Editing a helical minibinder against a Clostridiaceae HNH endonuclease

A tryptophan at the very end of the target chain marks the binding site on this HNH endonuclease from Clostridiaceae. The helix leading up to it is acidic at its start and mostly hydrophobic toward its end, and the binder, a 65-residue miniprotein, lays two helices against it. All structures and binding effects described here are computed, and none has been measured.

Target sequence: MYYCEICGKKADIHHIIHRSQGGLDFPLNYKYLCQEHHRGKNGPHKCPEIDLKYKLELQSKLLTLLHKRYYTTQELYSILNITNNSLKRLTKKMKLYKEGYQKDDIIFCLMGDYFYTYEMLEDLKLEHLVLKLSW

Starting binder sequence: MSRAAKRRELQRRLAIVEELLRRYRARIARQAGQKISRRYRRQLAALIQLIIAAIRFLKRAIRRV

Predicted structure:
């Protein structure tokens, strides 16, 4: 039984990086949300700011978790608790250096071949401000 | 509100939006050598177009005071 991380009601699994966005199967990519906080007007499916917030949170967790510059396949399996199928997909996409896979490549791929910045959240706030000041 | 007060308020808003344009263009310039998605590139373009449209609107409004 999963419980909503916001309100404690019965929840299901939200994939922070969707499969359509290149999301892989590892526990950090899951967020447990009730129907309202998952699919309601203030959830990640309808609110771009909330979607971006969760993606930034995931990316930050990965940066903290992966503090070394290079990782072997076995280290990634253990650290991420990632499925074998997702691990094969992850390593297939990356260059293997003599030291292992590079941290920046790993996080980029886990985030769906993308890099999120807090400036993107500022961009959404700036959009609202421009609309307020003009119209 | 007087014409002068209305003009000053619109000029204040224009100055803010023009500074936002300068800051946003600087951010895009920093990202020019980076790989970014087509989706994000389109979002950045849309935002800069909105800012430019706001500047044009405010300039016209100032002329009509």

In the starting model, the binder's first helix runs from the target's Leu133 past Leu126 to Asp123 and Glu119. Its second helix runs back from the target's Tyr114 to Trp135. Each variant is made from the running best, initially the starting design, and compared with it.

Variant 1 changes alanine 54, which rests against the target's Trp135 from the second helix, to valine. The edit is predicted to be harmful. No reliable bound arrangement emerges, so new contacts cannot be described, but a branched side chain may be too bulky for the space that alanine's methyl group occupies.

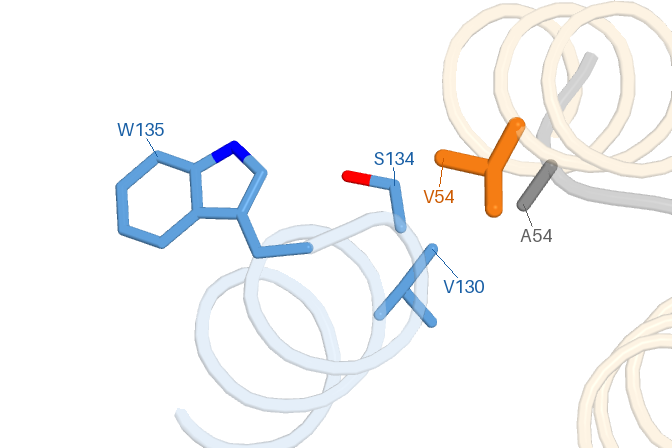
Alanine 54 to valine near Val130, Ser134 and Trp135, with the old side chain gray, the new one orange and target residues blue. Here and below, any dashes link polar atoms that lie close in one sampled model; the text counts only contacts that most of the models share.

Variant 2 combines alanine 54 to valine with phenylalanine 57 to isoleucine. Both original residues touch the target's Trp135, and Phe57 also meets Ser134. The variant ranks lower, and its placement is uncertain. Shrinking the neighboring side chain does not rescue valine, although isoleucine's own effect cannot be separated out.

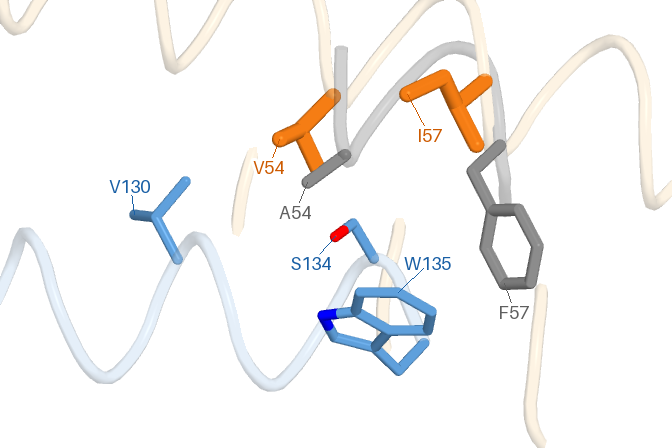
Alanine 54 to valine and phenylalanine 57 to isoleucine, beside the target's Val130, Ser134 and Trp135.

Variant 3 changes leucine 20 to valine and leucine 58 to valine. Leu20, in the first helix, lies against the target's Leu126, while Leu58, in the second, only grazes Leu133 and Ser134. The modelled interaction gets weaker, with no dependable docking. Valine is shorter than leucine and less suited to helices, which could matter at either position.

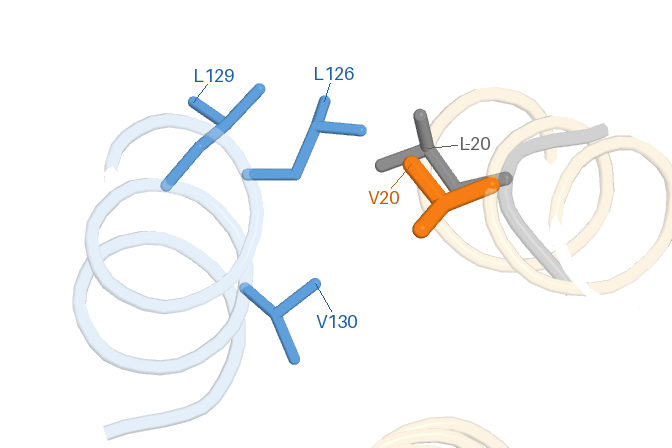
Leucine 20 to valine, with the target's Leu126, Leu129 and Val130.

Variant 4 changes arginine 13 to leucine and alanine 54 to leucine. Arg13, in the first helix, touches the target's Leu133 and hydrogen bonds to its backbone, and Ala54 meets Trp135. The pair is predicted to be harmful, and the complex is poorly defined. Leucine's side chain cannot supply that hydrogen bond at 13 and may crowd the interface at 54.

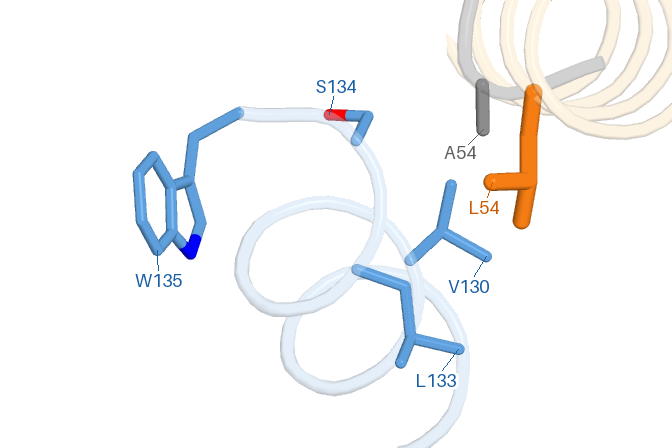
Alanine 54 to leucine, with the target's Val130, Leu133, Ser134 and Trp135.

Variant 5 changes leucine 20, which contacts the target's Leu126, to glutamine. It ranks far higher and becomes the running best. Gln20 still lies against Leu126, while the binder's Arg27 loses its salt bridge to Glu119 and its Leu50 loses contact with Val130. These contacts do not explain the gain. Possibly a polar amide suits a partly exposed position while preserving enough reach to pack.

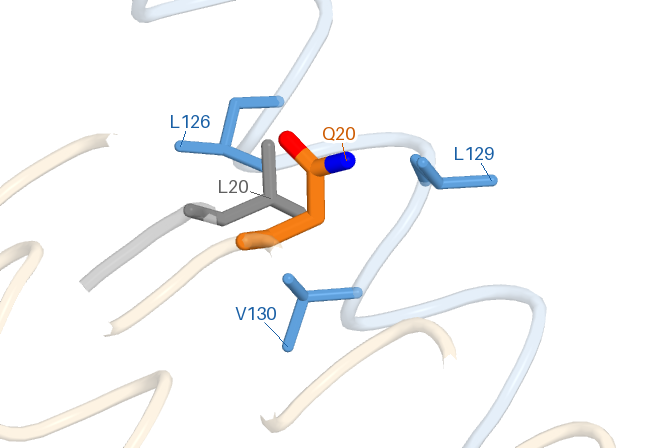
Leucine 20 to glutamine, with the target's Leu126, Leu129 and Val130.

Variant 6, now on the Gln20 background, changes alanine 54 to valine and alanine 61 to glutamate. Ala54 touches the target's Trp135, whereas Ala61, farther along the second helix, has no consistent partner. The modelled interaction weakens. Val54 meets Val130 and Ser134 instead, Glu61 makes no lasting contact, and the binder's Leu50 and Ala53 both lose Trp135. This suggests that extra bulk at 54 disturbs the packing around the tryptophan.

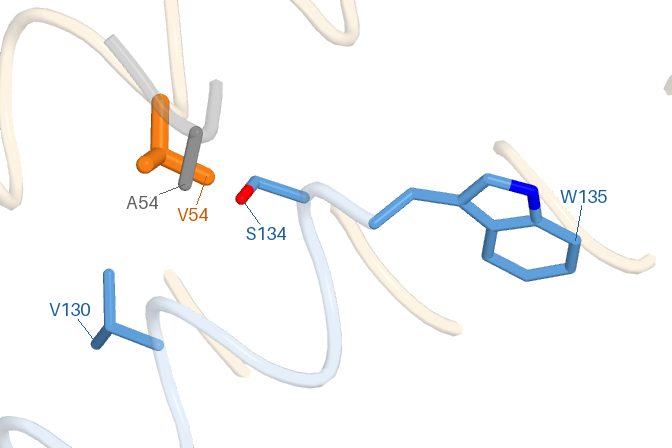
Alanine 54 to valine, with the target's Val130, Ser134 and Trp135.

Variant 7 changes arginine 39 to alanine and phenylalanine 57 to tyrosine. Arg39, early in the second helix, leans on the target's Tyr114, and Phe57 on Ser134 and Trp135. This combination ranks lower. Tyr57 keeps both partners, but Ala39 no longer reaches the target. The lost contact with Tyr114 is the likelier cause, though neither edit is tested alone.

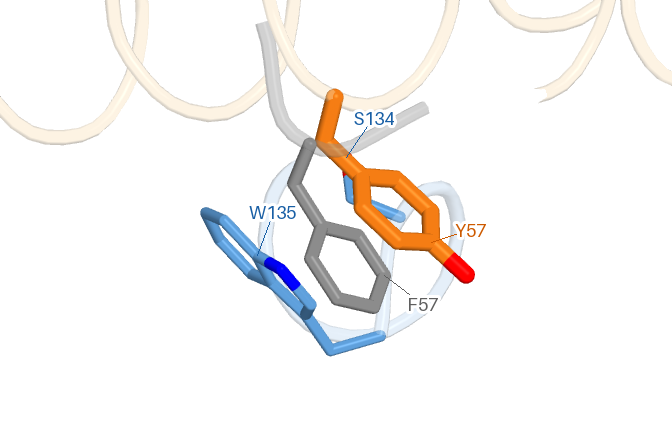
Phenylalanine 57 to tyrosine, with the target's Ser134 and Trp135.

Variant 8 changes tyrosine 24 to lysine and tyrosine 40 to arginine, one in each helix. In the running best, Tyr24 touches the target's Leu126, and Tyr40 touches Tyr114 and Met120. The modelled interaction gets stronger, and both edits are carried forward. Lys24 forms salt bridges with Glu119 and Asp123, while Arg40 pairs with Asp123 and stays against Met120. The binder's Arg27 switches its salt bridge from Asp123 to Glu119. Added positive charge probably complements this acidic patch, with the credit belonging to the pair.

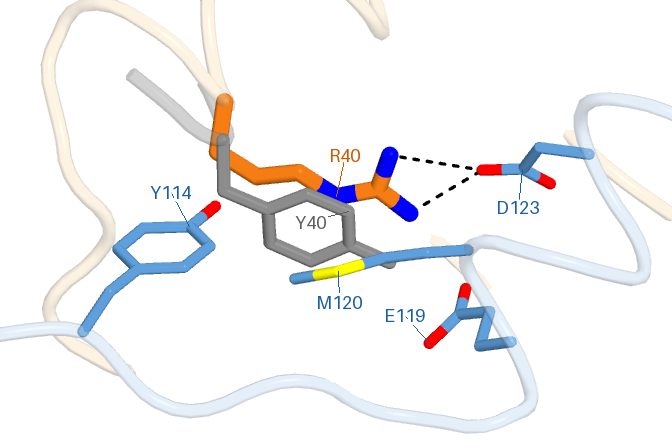
Tyrosine 40 to arginine, with the target's Tyr114, Glu119, Met120 and Asp123.

Variant 9 changes glutamine 31 to arginine and phenylalanine 57 to tyrosine. Gln31, late in the first helix, hydrogen bonds to the target's Glu119, and Phe57 contacts Ser134 and Trp135. The edits are predicted to be harmless but bring no gain, and are not kept. Tyr57 preserves the ring's contacts. Arg31 forms a salt bridge with Glu119 as Arg27 loses its own, so one arginine may simply replace another.

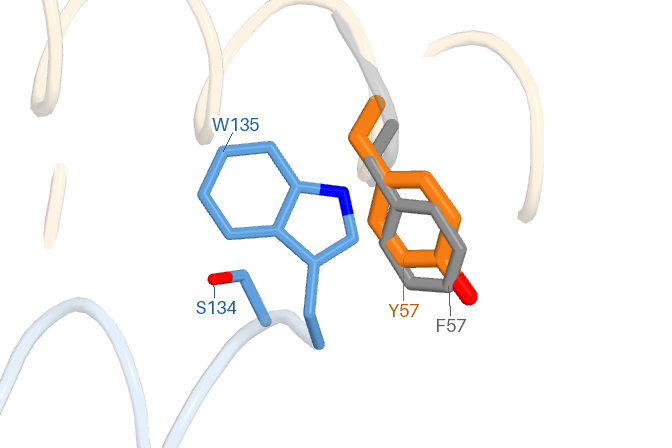
Phenylalanine 57 to tyrosine, beside the target's Ser134 and Trp135.

Variant 10 changes arginine 40, which pairs with the target's Asp123 and touches Met120, to proline. It ranks far lower, and the binder cannot be placed reliably. Proline removes the positive charge and lacks the backbone amide hydrogen used in helical bonding, so both the salt bridge and the local helix probably suffer.

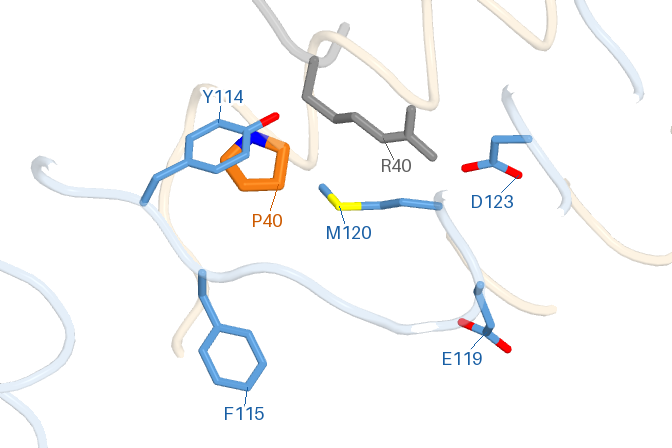
Arginine 40 to proline, with the target's Tyr114, Phe115, Glu119, Met120 and Asp123.

Variant 11 changes glutamine 31 to methionine and leucine 50 to isoleucine. Gln31 hydrogen bonds to the target's Glu119, and Leu50, midway along the second helix, contacts Glu127, Leu131 and Trp135. The ranking is about the same, so the running best stands. Met31 only brushes Glu119, Ile50 retains just Glu127, and the binder's Ala53 loses Trp135. A new contact between the binder's Ile51 and Val130 may partly compensate.

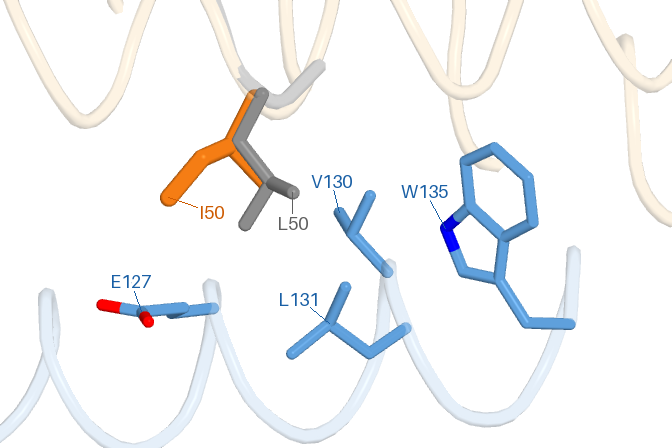
Leucine 50 to isoleucine, with the target's Glu127, Val130, Leu131 and Trp135.

Variant 12 changes phenylalanine 57 to asparagine and leucine 58 to phenylalanine. Both original residues touch the target's Ser134, and Phe57 also meets Trp135. The modelled interaction is essentially unchanged, and neither edit is retained. Asn57 has no stable partner and the binder's Leu50 and Ala53 lose Trp135, but Phe58 settles against Leu133 and Ser134. A ring at 58 may offset the one removed from 57.

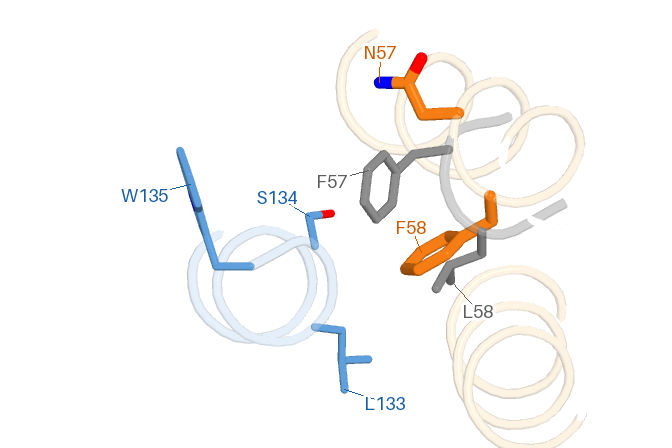
Phenylalanine 57 to asparagine and leucine 58 to phenylalanine, with the target's Leu133, Ser134 and Trp135.

Variant 13 changes arginine 13 to valine and alanine 54 to histidine. Arg13 hydrogen bonds to the backbone of the target's Leu133, and Ala54 sits against Trp135. The pair is predicted to be very harmful and yields no trustworthy complex. As in variant 4, a lost hydrogen bond, crowding at 54 or both could be responsible.

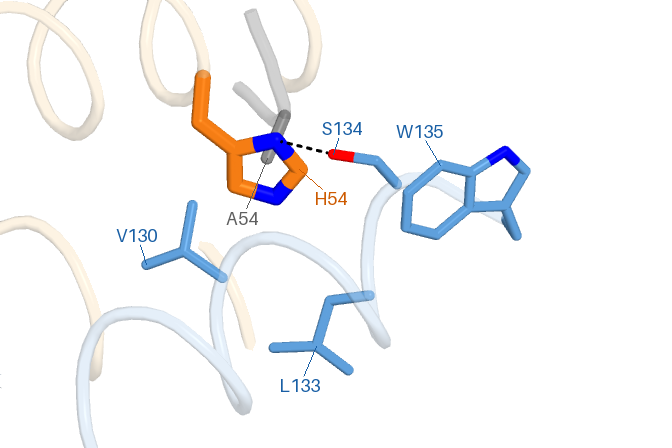
Alanine 54 to histidine, with the target's Val130, Leu133, Ser134 and Trp135.

Variant 14 changes glutamine 31 to tyrosine and leucine 50 to asparagine. Gln31 bonds to the target's Glu119, while Leu50 lies among Glu127, Leu131 and Trp135. The modelled interaction gets much weaker, leaving the binding geometry unresolved. Asparagine, unlike the tolerated isoleucine, puts a short polar group in largely hydrophobic surroundings. That is a plausible cause, though the bulky tyrosine may contribute.

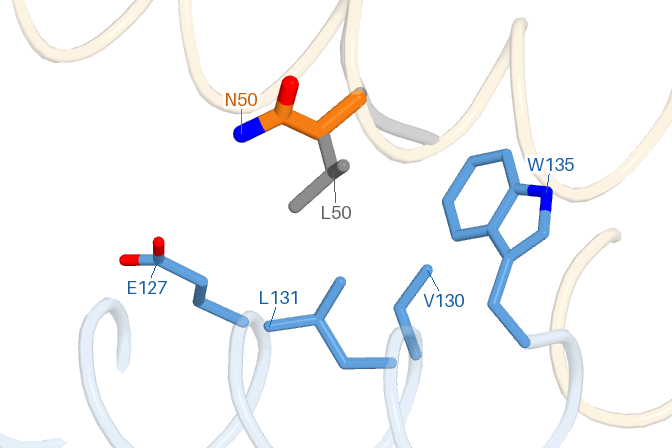
Leucine 50 to asparagine, overlaid on the earlier design's pose, with the target's Glu127, Val130, Leu131 and Trp135.

Variant 15 changes glutamine 43 to glutamate and isoleucine 51 to alanine, both in the second helix. Gln43 has no persistent target contact, and Ile51 rests on the target's Leu126. The variant ranks higher and becomes the running best. Glu43 hydrogen bonds to Tyr114, and Ala51 just skims Val130. The binder's Lys24 and Leu47 now reach Leu126, and its Arg40 reaches Tyr114. The carboxylate may secure the tyrosine while the smaller residue lets the helices settle closer, but their shares are unknown.

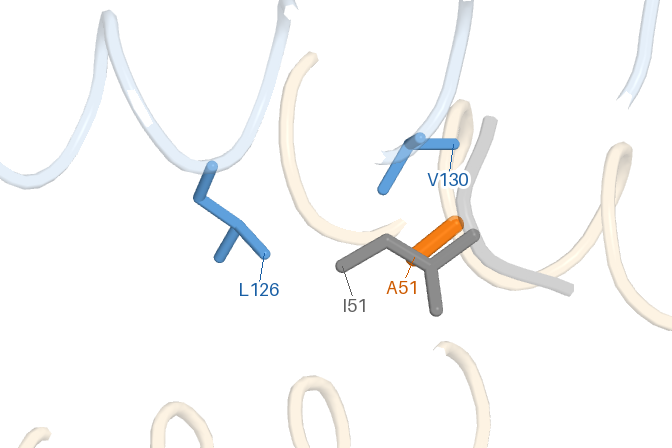
Isoleucine 51 to alanine, with the target's Leu126 and Val130.

Variant 16 changes isoleucine 16 to leucine and arginine 39 to phenylalanine. The original residues touch the target's Leu133 and Tyr114, respectively, at opposite ends of the site. The result ranks far lower, with no convincing bound arrangement. Altered branching at 16 could spoil the fit, or a rigid, uncharged ring could be a poor substitute at 39.

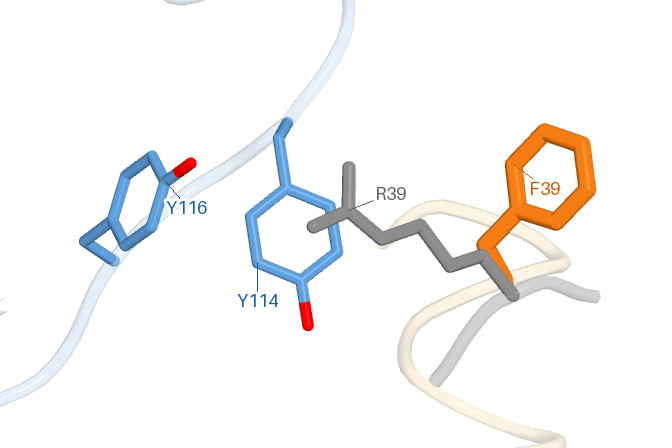
Arginine 39 to phenylalanine, with the target's Tyr114 and Tyr116.

Variant 17 changes arginine 13 to tryptophan and leucine 47 to tyrosine. Arg13 bonds to the backbone of the target's Leu133, and Leu47 sits centrally against Asp123, Leu126 and Glu127. Together the edits are predicted to be strongly harmful. Trp13 touches Leu133 without the hydrogen bond, and Tyr47 loses Glu127. The binder's Ile16 and Val17 also leave Leu133, and its Gln20 leaves Leu126, suggesting that one or both large rings displace the first helix.

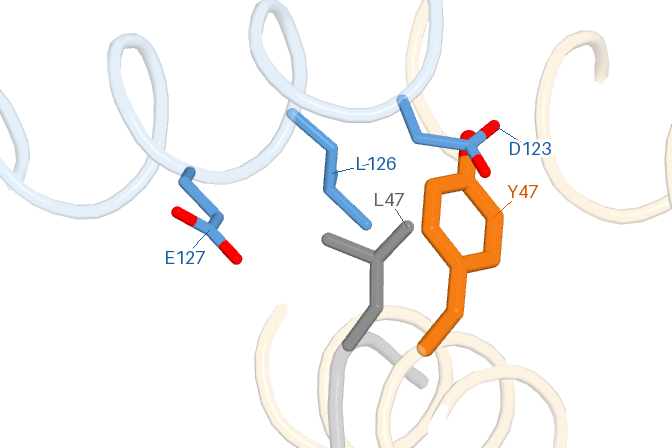
Leucine 47 to tyrosine, with the target's Asp123, Leu126 and Glu127.

Variant 18 changes leucine 44 to aspartate and alanine 51 back to isoleucine. The two second-helix residues make only glancing contact with the target's Asp123 and Val130, respectively. The modelled interaction gets weaker. Asp44 lies close to Asp123, where the like charges probably repel. Ile51 regains Leu126, but the binder's Lys24 loses it and Arg40 loses Tyr114, so restored bulk may also play a part.

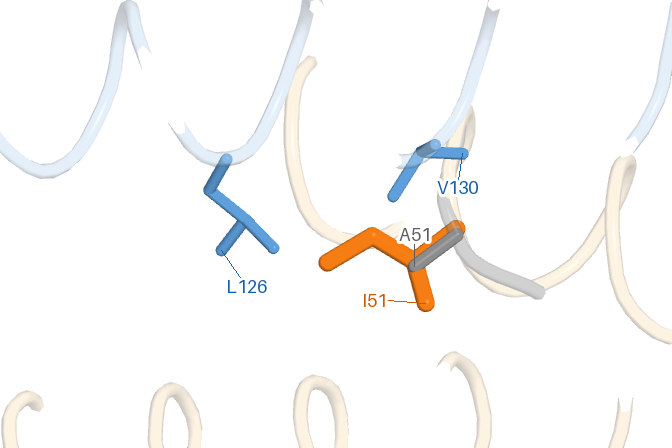
Alanine 51 to isoleucine, with the target's Leu126 and Val130.

The best design overall is variant 15, which ranks far above the start and has a confidently predicted interface. It carries leucine 20 to glutamine, tyrosine 24 to lysine, tyrosine 40 to arginine, glutamine 43 to glutamate and isoleucine 51 to alanine.

Final binder sequence: MSRAAKRRELQRRLAIVEEQLRRKRARIARQAGQKISRRRRRELAALIQLAIAAIRFLKRAIRRV

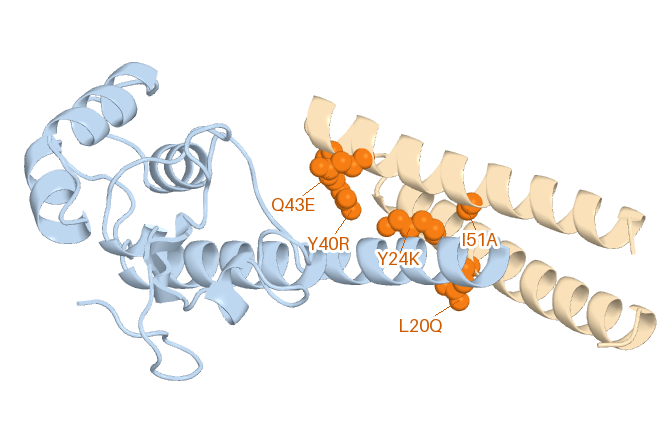
The final complex, with the target pale blue, the binder pale orange and side chains that differ from the start as orange spheres.

The predictions favor a binder that meets the target's Glu119 and Asp123 with long, positive side chains at 24, 27 and 40, and engages Tyr114 with arginines at 39 and 40 and a hydrogen bond acceptor at 43. Around the target's Leu126, they favor leucine at 47, a small residue at 51 and especially glutamine at 20, the only edit to bring a large predicted gain by itself. At the far end, the binder's Arg13, Ile16 and Val17 hold Leu133, while a hydrophobic residue at 50, alanines at 53 and 54 and a ring at 57 accommodate Trp135. Positions 31 and 57 allow some variation.

The predictions most directly disfavor valine at 54 and proline at 40. On the less certain evidence of paired edits, they also argue against other large residues at 54, an acid at 44, a bulky ring at 47, a polar residue at 50, and replacing the binder's Arg13, Ile16 or Arg39.